The target is an AhpC/TSA family antioxidant from Neisseria, possibly a single domain of it.

Target sequence: MMKKLMMLLAAVCAAQVPAADLQDWKSSKPQNFRALPGQVKVVNIWATWCAPCRKEMPAMSAWYQKQDKKKVSLVGVAIDKRESIGQFLQKTPVVYPVWHYSGNDSRAFMKTLGNQFGGVPYTVVYADKCDKRQNIAGEVNAAKLDEAVKAVRMQCKLG

Starting nanobody, numbered sequentially along its chain: QVQLQESGGGLVQPGGSLRLSCSASGSTSRIKSMGWYRQALGKQRELVANIYRNGGTKYIDSVKGRFTISRDNAKNMVYLQMNSLKPEDTAVYFCNAETRVSPTDDPYVFYWGQGTQVTVSS

Here is the predicted structure of the unmutated complex.
Amino acid sequence: MMKKLMMLLAAVCAAQVPAADLQDWKSSKPQNFRALPGQVKVVNIWATWCAPCRKEMPAMSAWYQKQDKKKVSLVGVAIDKRESIGQFLQKTPVVYPVWHYSGNDSRAFMKTLGNQFGGVPYTVVYADKCDKRQNIAGEVNAAKLDEAVKAVRMQCKLG
Amino acid sequence: QVQLQESGGGLVQPGGSLRLSCSASGSTSRIKSMGWYRQALGKQRELVANIYRNGGTKYIDSVKGRFTISRDNAKNMVYLQMNSLKPEDTAVYFCNAETRVSPTDDPYVFYWGQGTQVTVSS
Repeated sequence: MMKKLMMLLAAVCAAQVPAADLQDWKSSKPQNFRALPGQVKVVNIWATWCAPCRKEMPAMSAWYQKQDKKKVSLVGVAIDKRESIGQFLQKTPVVYPVWHYSGNDSRAFMKTLGNQFGGVPYTVVYADKCDKRQNIAGEVNAAKLDEAVKAVRMQCKLG
Repeated sequence: QVQLQESGGGLVQPGGSLRLSCSASGSTSRIKSMGWYRQALGKQRELVANIYRNGGTKYIDSVKGRFTISRDNAKNMVYLQMNSLKPEDTAVYFCNAETRVSPTDDPYVFYWGQGTQVTVSS
């Protein structure tokens, strides 16, 4: 009885290992994409030294303010030093959550999000348990984000 | 900031040739490589060819022997000679520049052009 129960618990725990590499930039608390409330997840990969990344951030902030947060989540995942993220956001705040990638293999991490090239800026739009994604290499704007969210909602049958 | 502008796309018959050009302007001294990616309708953007500052090149298998990437460093120009074109080469072709600002950080910073349409149809 106890050994079978422990085996079931171990199998469930093993399926959730990768979350340790994502932290809220400010609190350092572990983060998980599945815990984001929106049906559609918009994940933007960026860095403070990345000029085109910085250029798109005001538009993403304004776009996110207009979204129904139950339908869409946006998160910016910075591949950067925590201190640099804090210094940048003090000068240029955004209204969406910013996470710090704290792992040691950013190229492998980006490949899990469909970024085979390892370059920033990069945005992926997807829904949990759906294999349809919209991958956006390079800068985004409100029109591109709207189009990608609409495509994912249609392809994943989210109404 | 780096600005990229493509030209040379168009409509061509199977077996035909096109030459794409890309000019780079702005802060070009940090460019470590330039290349061409393509995106067919409904598909993800894929590498086609890349050329590094040292002259090394990289091609995907489906274009080897048909496409040639070259660079004019004095003009900050990159060219893609596309020969023996096939219908499956139909896509929007994007010029790309890879830069590295921090030597200890990964990822790379990528700049993209607006794209130029290549259509190969019989």

All structures and effects on binding here are a prediction model's presumably reasonable guesses, not measurements.

Problem 1. What do G56R in CDR2 and D105H in CDR3 do to the starting nanobody?

Solution. Together they are predicted to strengthen binding, and this variant becomes the current lead. Binder position 56 makes no steady contact before or after, and H105 gives up the faint touch D105 had on target W49. The contacts do not explain the gain, and neither edit can be credited alone.

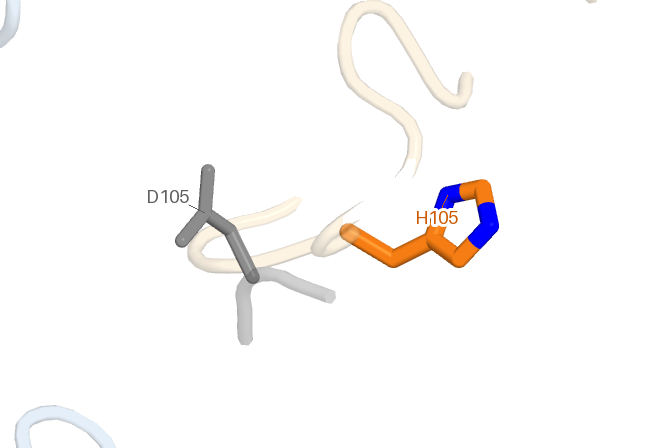
D105H, with the old binder laid onto the new pose; old side chains are gray, new ones orange and target residues blue, though none is near enough to draw here. Dashes in these pictures mark polar contacts in a single prediction; a bond that most other predictions lack is treated as absent in the text.

Problem 2. How does the current lead respond to D106Q, in CDR3?

Solution. Predicted affinity is lower, so the edit is dropped. Binder D106 hydrogen-bonds to S106 in a target helix, whereas Q106 finds no steady partner and the pose shifts. The longer, neutral glutamine may be poorly placed to accept that bond.

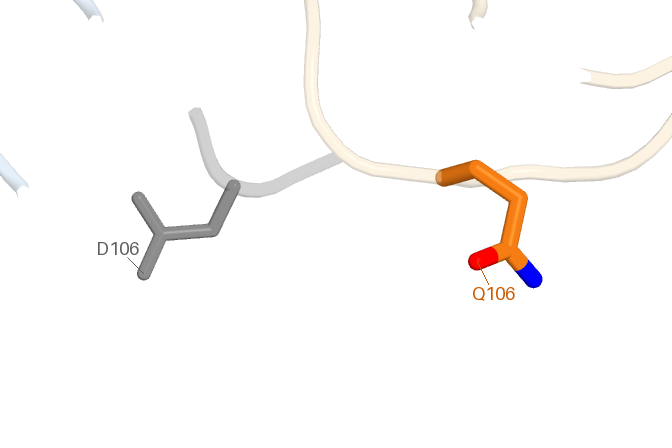
D106Q, with the old binder laid onto the new pose and no target residue near enough to draw.

Problem 3. What follows from pairing V109I with Y111K in CDR3?

Solution. The variant is predicted to bind far more weakly and is set aside. In the lead, V109 rests against target W49, C50 and P52, and Y111 also covers P52. The variant has no reliable placement. Extra bulk at 109, or a flexible cation replacing the ring at 111, could disturb this nonpolar patch.

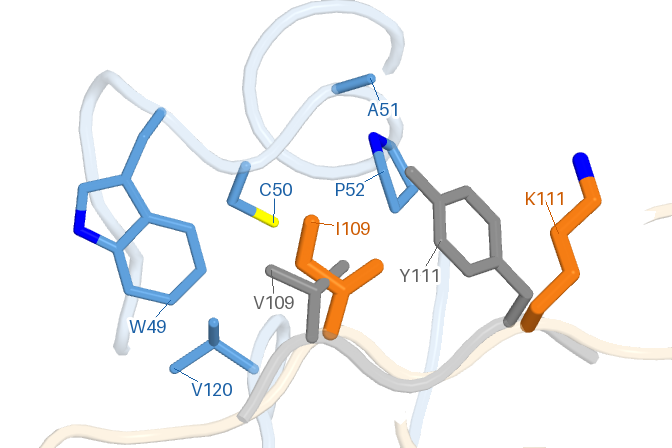
V109I and Y111K, with target W49, C50, A51, P52 and V120.

Problem 4. What happens with Y108A and F110S, both in CDR3?

Solution. The variant scores below the lead, which stays. It adopts a different pose, with the backbone of binder 108 bonding to target E139 instead of V120. Binder S110 keeps its backbone bond to V120 but lies against P52, away from the target's F117 and G119. Removing both rings plausibly lets the loop settle elsewhere.

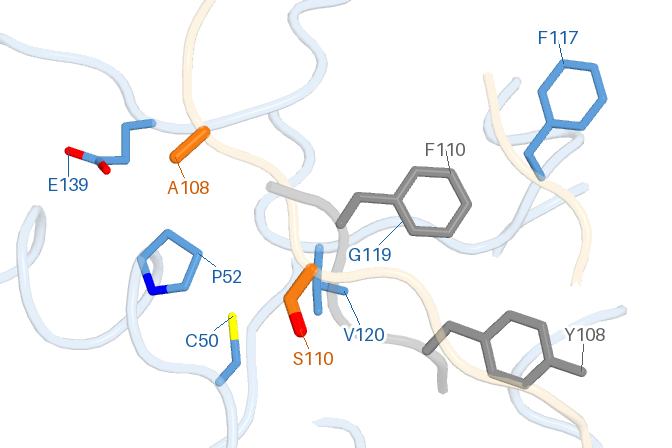
F110S and Y108A, with target C50, P52, F117, G119, V120 and E139.

Problem 5. How do the CDR3 edits V101N, F110W and Y111L fare together?

Solution. They are predicted to be very damaging, and none is kept. In the lead, V101 contacts target W49, F110 contacts F117 and G119, and Y111 contacts P52. With polarity added at the first site and the shapes of the others changed, the model cannot settle on a pose. No single edit can be blamed.

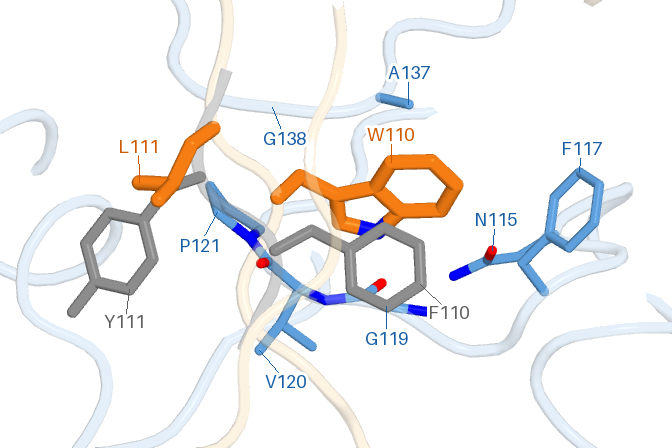
F110W and Y111L, with target residues including F117, G119, V120 and A137.

Problem 6. What is the effect of D106H with F110I?

Solution. The pair is predicted to be tolerated, scoring about level with the lead, which is retained. Binder H106 loses the hydrogen bond to target S106. In a different pose, I110 keeps the backbone bond to target V120 and trades F117 and G119 for C50 and P52. That new nonpolar contact may offset the losses.

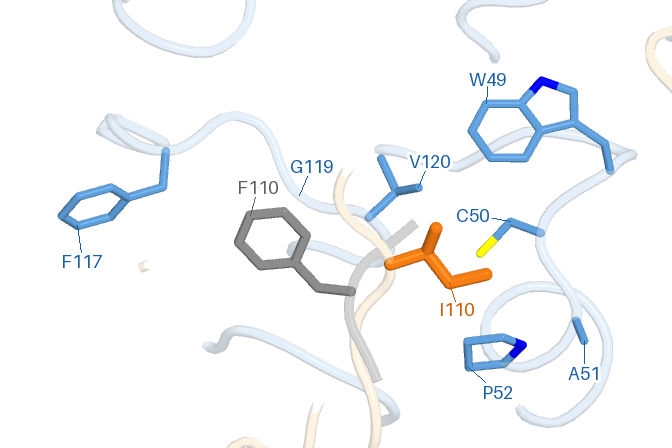
F110I, with target residues including C50, P52, F117 and V120.

Problem 7. Where does the single CDR3 edit P107A leave the design?

Solution. Predicted affinity is much lower, and the lead is unchanged. Binder P107 nestles among target W49, I79, M110 and V120, while the alanine variant cannot be placed with confidence. Proline both fills space and restricts the backbone, and this particular lead may depend on either property.

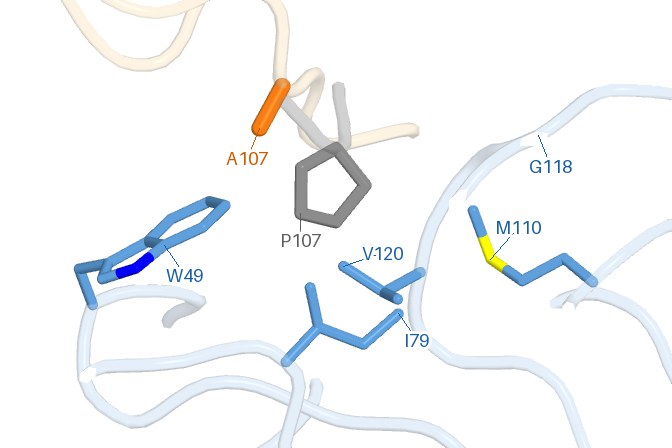
P107A laid onto the earlier pose, with target W49, I79, M110, G118 and V120.

Problem 8. What about D106I on its own?

Solution. It is predicted to weaken binding severely and is discarded. Isoleucine's side chain cannot reproduce the hydrogen bond from binder D106 to target S106, and no dependable pose emerges. Other replacements lose that bond at less cost, so a branched, nonpolar residue may also be awkward at this polar spot.

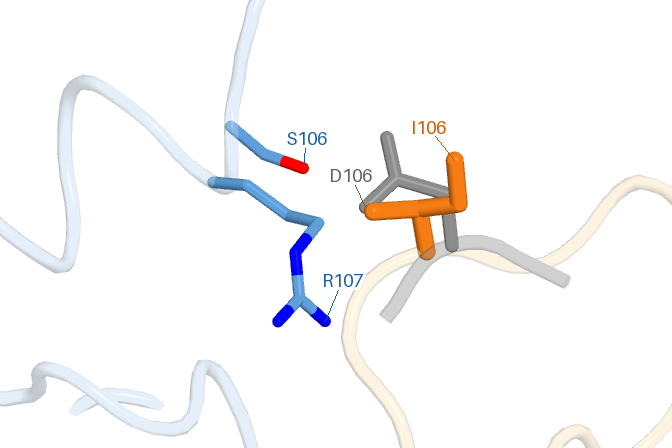
D106I, with target S106 and R107.

Problem 9. How does a variant carrying Y108D, F110Q and Y111G compare?

Solution. It scores far below the lead and is not carried forward. The lead's Y108 and F110 pair their backbones with target V120, while F110 and Y111 supply side-chain packing. The variant's position on the target is uncertain. Losing all these rings at once, with a flexible glycine added, may leave the segment too loosely held.

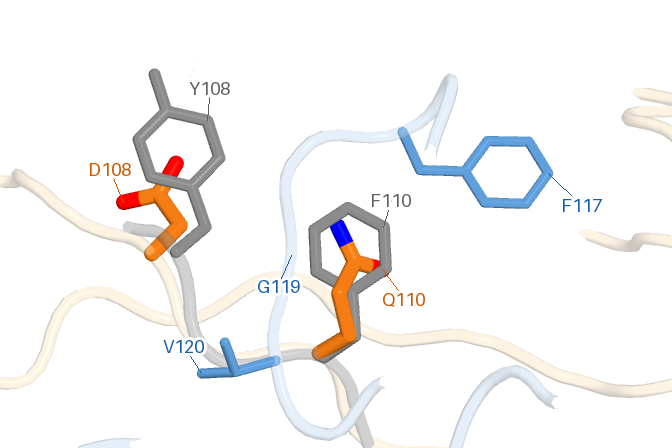
F110Q and Y108D laid onto the earlier pose, with target F117, G119 and V120.

Problem 10. What does F110N do alone?

Solution. The variant is predicted to bind much more weakly, so the lead stands. Binder F110 lies over target F117 and G119, but with asparagine there the model offers no trustworthy arrangement. In this lead, a short polar side chain seems a poor substitute for the ring's broad surface.

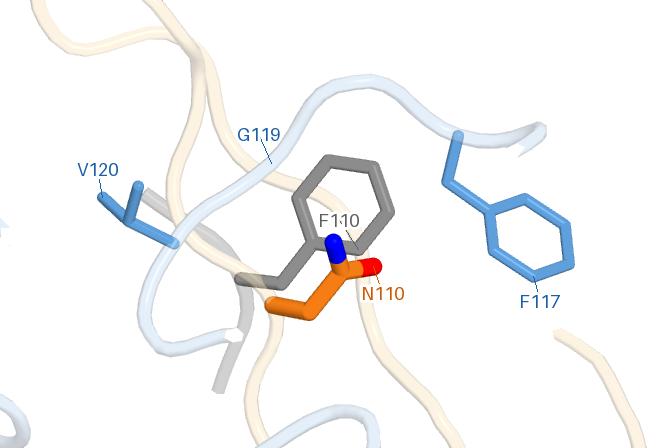
F110N, with target F117, G119 and V120.

Problem 11. What comes of E98N, near the start of CDR3?

Solution. The edit is predicted to be advantageous, giving a new current lead. Binder E98 has no steady contact, while N98 just grazes target F117. In the framework, Q44 gains hydrogen bonds to the backbone of target R133 and N135 and rests on Q134. A shorter, uncharged residue may sit more comfortably beside the target's aromatic ring, letting the framework settle too.

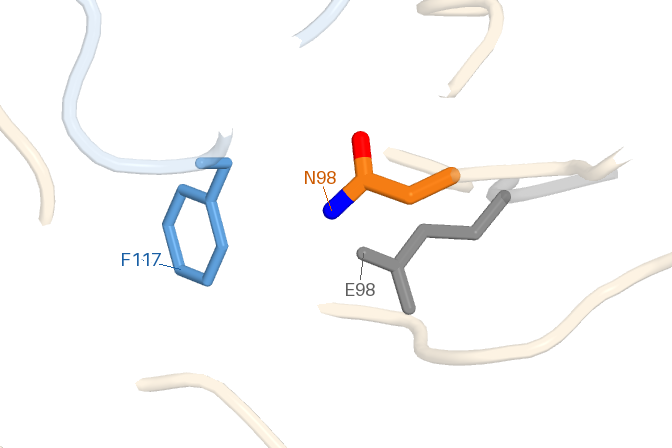
E98N, with target F117.

Problem 12. How does this lead take N50Y in CDR2 together with P107L?

Solution. Predicted affinity falls sharply, and both edits are dropped. Binder N50 lies against target F117, and P107 occupies the hollow formed by W49, I79, M110 and V120. The variant yields no convincing pose. Both replacements are larger, so crowding at either site is a reasonable guess.

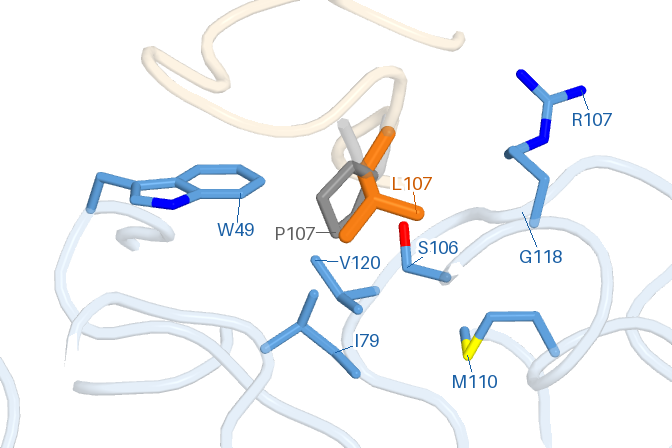
P107L, with target residues including W49, I79, M110 and V120.

Problem 13. What is the result of N98Y?

Solution. It is predicted to be highly damaging, and N98 stays. Where asparagine only brushes target F117, tyrosine presses against it and hydrogen-bonds to its backbone and to target R107. Binder D106 also gains contact with that arginine. These added contacts do not explain the loss, a reminder that a busier interface need not score higher.

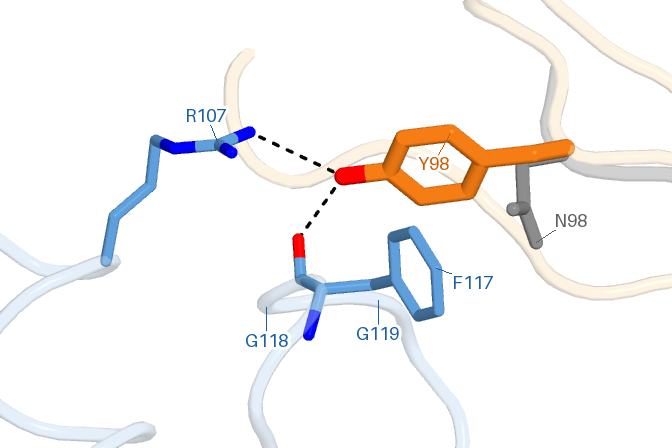
N98Y, with target R107, F117, G118 and G119.

Problem 14. What happens when H105D is combined with Y108T and F110D?

Solution. The variant is predicted to bind more weakly and does not replace the lead. By now H105 both stacks against target W49 and hydrogen-bonds to it, whereas D105 merely skims target R107. Binder T108 keeps its backbone bonds but loses tyrosine's packing on that arginine. Binder D110 still rests on target G119 but no longer packs against F117, V120, Y122 or A137. The lost aromatic surface probably matters, though the edits cannot be separated.

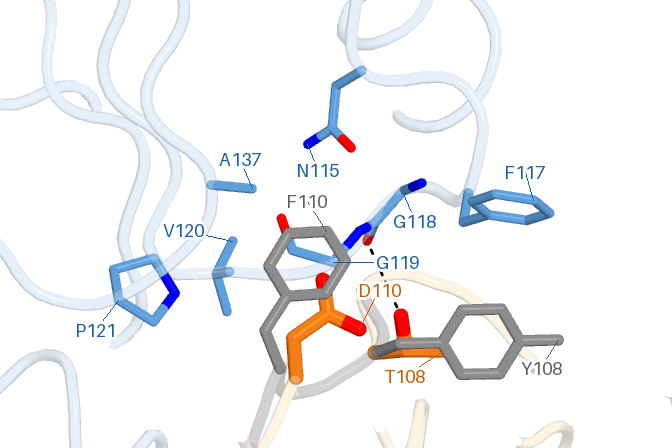
F110D and Y108T, with target residues including F117, G118, G119 and V120.

Problem 15. How do P107D and F110L fare as a pair?

Solution. They are predicted to weaken binding greatly, and neither is kept. Binder D107 retains only target W49 from proline's hollow, and L110 loses target F117 and Y122. Nearby, H105 stops packing on target W49, and the bonds from D106 to target S106 and from Y108 to target G118 disappear. A charge in a nonpolar hollow is a likely culprit, though it is not tested alone.

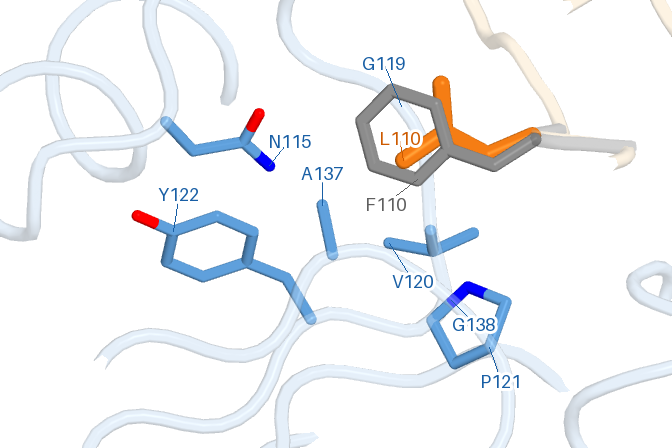
F110L, with target residues including G119, V120, Y122 and A137.

Problem 16. What do Y108F, F110R and Y111F do together?

Solution. The variant scores below the lead and is passed over. Binder F108 loses packing on target R107 and the backbone bond to G118, while F111 still covers target P52. Binder R110 hydrogen-bonds to the backbone of target F117 but gives up packing on V120, Y122 and A137. A new salt bridge from binder D106 to target R107 apparently does not make up the difference.

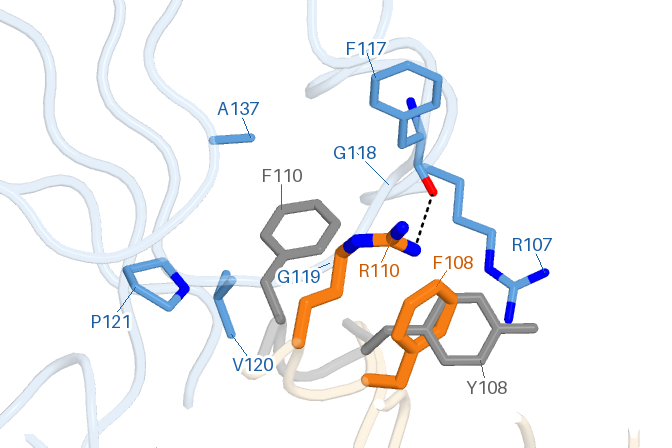
F110R and Y108F, with target residues including R107, F117, G118 and V120.

Problem 17. What is the effect of N54S in CDR2 combined with P107A and F110Q?

Solution. The variant is predicted to bind more tightly and becomes the current lead. Binder position 54 has no steady contact either way, and A107 only lightly touches target W49, I79, M110 and G118. Binder Q110 keeps target F117, G119 and the backbone bond to V120, and D106 gains packing on target R107. These mostly thinner contacts do not explain the gain. P107A and F110Q each appear in earlier low-scoring variants, so context, perhaps including N98, seems to matter.

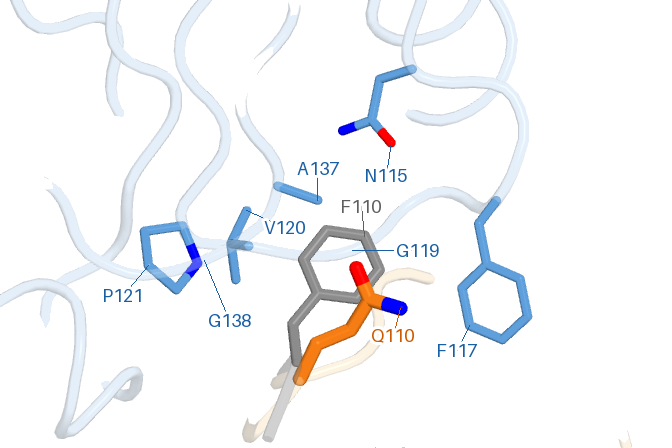
F110Q, with target residues including F117, G119, V120 and A137.

Problem 18. How does this lead respond to Y108T with V109I?

Solution. Predicted affinity is far lower, so the lead is kept. Binder T108 preserves the backbone bonds to target G118 and V120 but loses tyrosine's contact with F117, while I109 meets the same target residues as valine. Binder N98 also leaves F117, although Y37 gains it, and Q44 loses its bonds to target R133 and N135. Backbone pairing alone appears insufficient to hold the wider interface.

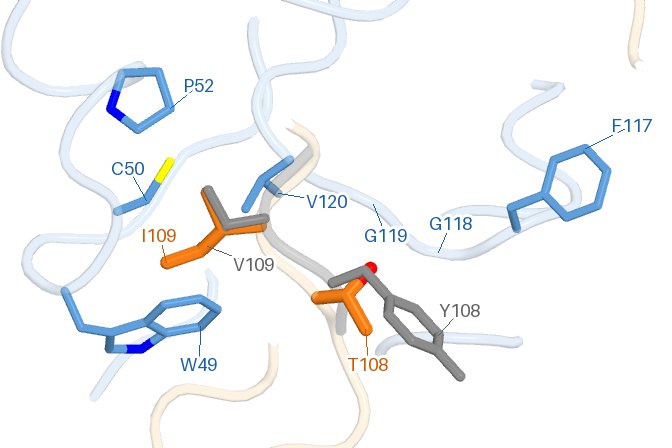
V109I and Y108T, with target W49, C50, P52, F117, G118, G119 and V120.

The best design overall is the variant from Problem 17, carrying N54S, G56R, E98N, D105H, P107A and F110Q. It has a confidently modelled interface and is predicted to bind far more tightly than the start.

Final sequence: QVQLQESGGGLVQPGGSLRLSCSASGSTSRIKSMGWYRQALGKQRELVANIYRSGRTKYIDSVKGRFTISRDNAKNMVYLQMNSLKPEDTAVYFCNANTRVSPTHDAYVQYWGQGTQVTVSS

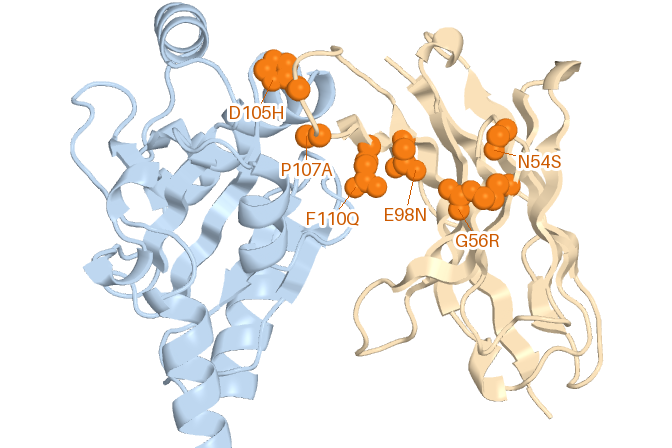
The final complex, with the target pale blue, the binder pale orange and side chains that differ from the start as orange spheres.

The predictions favor a CDR3 that pairs its backbone with the target's G118 to V120 loop through binder positions 108 and 110. Around that pairing, they favor nonpolar cover for target W49, C50 and P52, supplied by V101, V109 and Y111, with H105 also meeting W49. Target F117 is best served by tyrosine at 108, a small neutral amide at 98, and phenylalanine or, in the final context, glutamine at 110. Aspartate at 106 suits the polar target residues S106 and R107, and position 107 favors a compact nonpolar residue, proline or context-dependent alanine. Framework Q44 and W112 extend the interface along the target strand from Q134 to A137.

The predictions disfavor tyrosine at 98, isoleucine at 106 and asparagine at 110. Variants with bulk or charge at 107, charge at 110, isoleucine at 109, or either tyrosine at 108 and 111 replaced also score lower, though those edits are only seen in combination.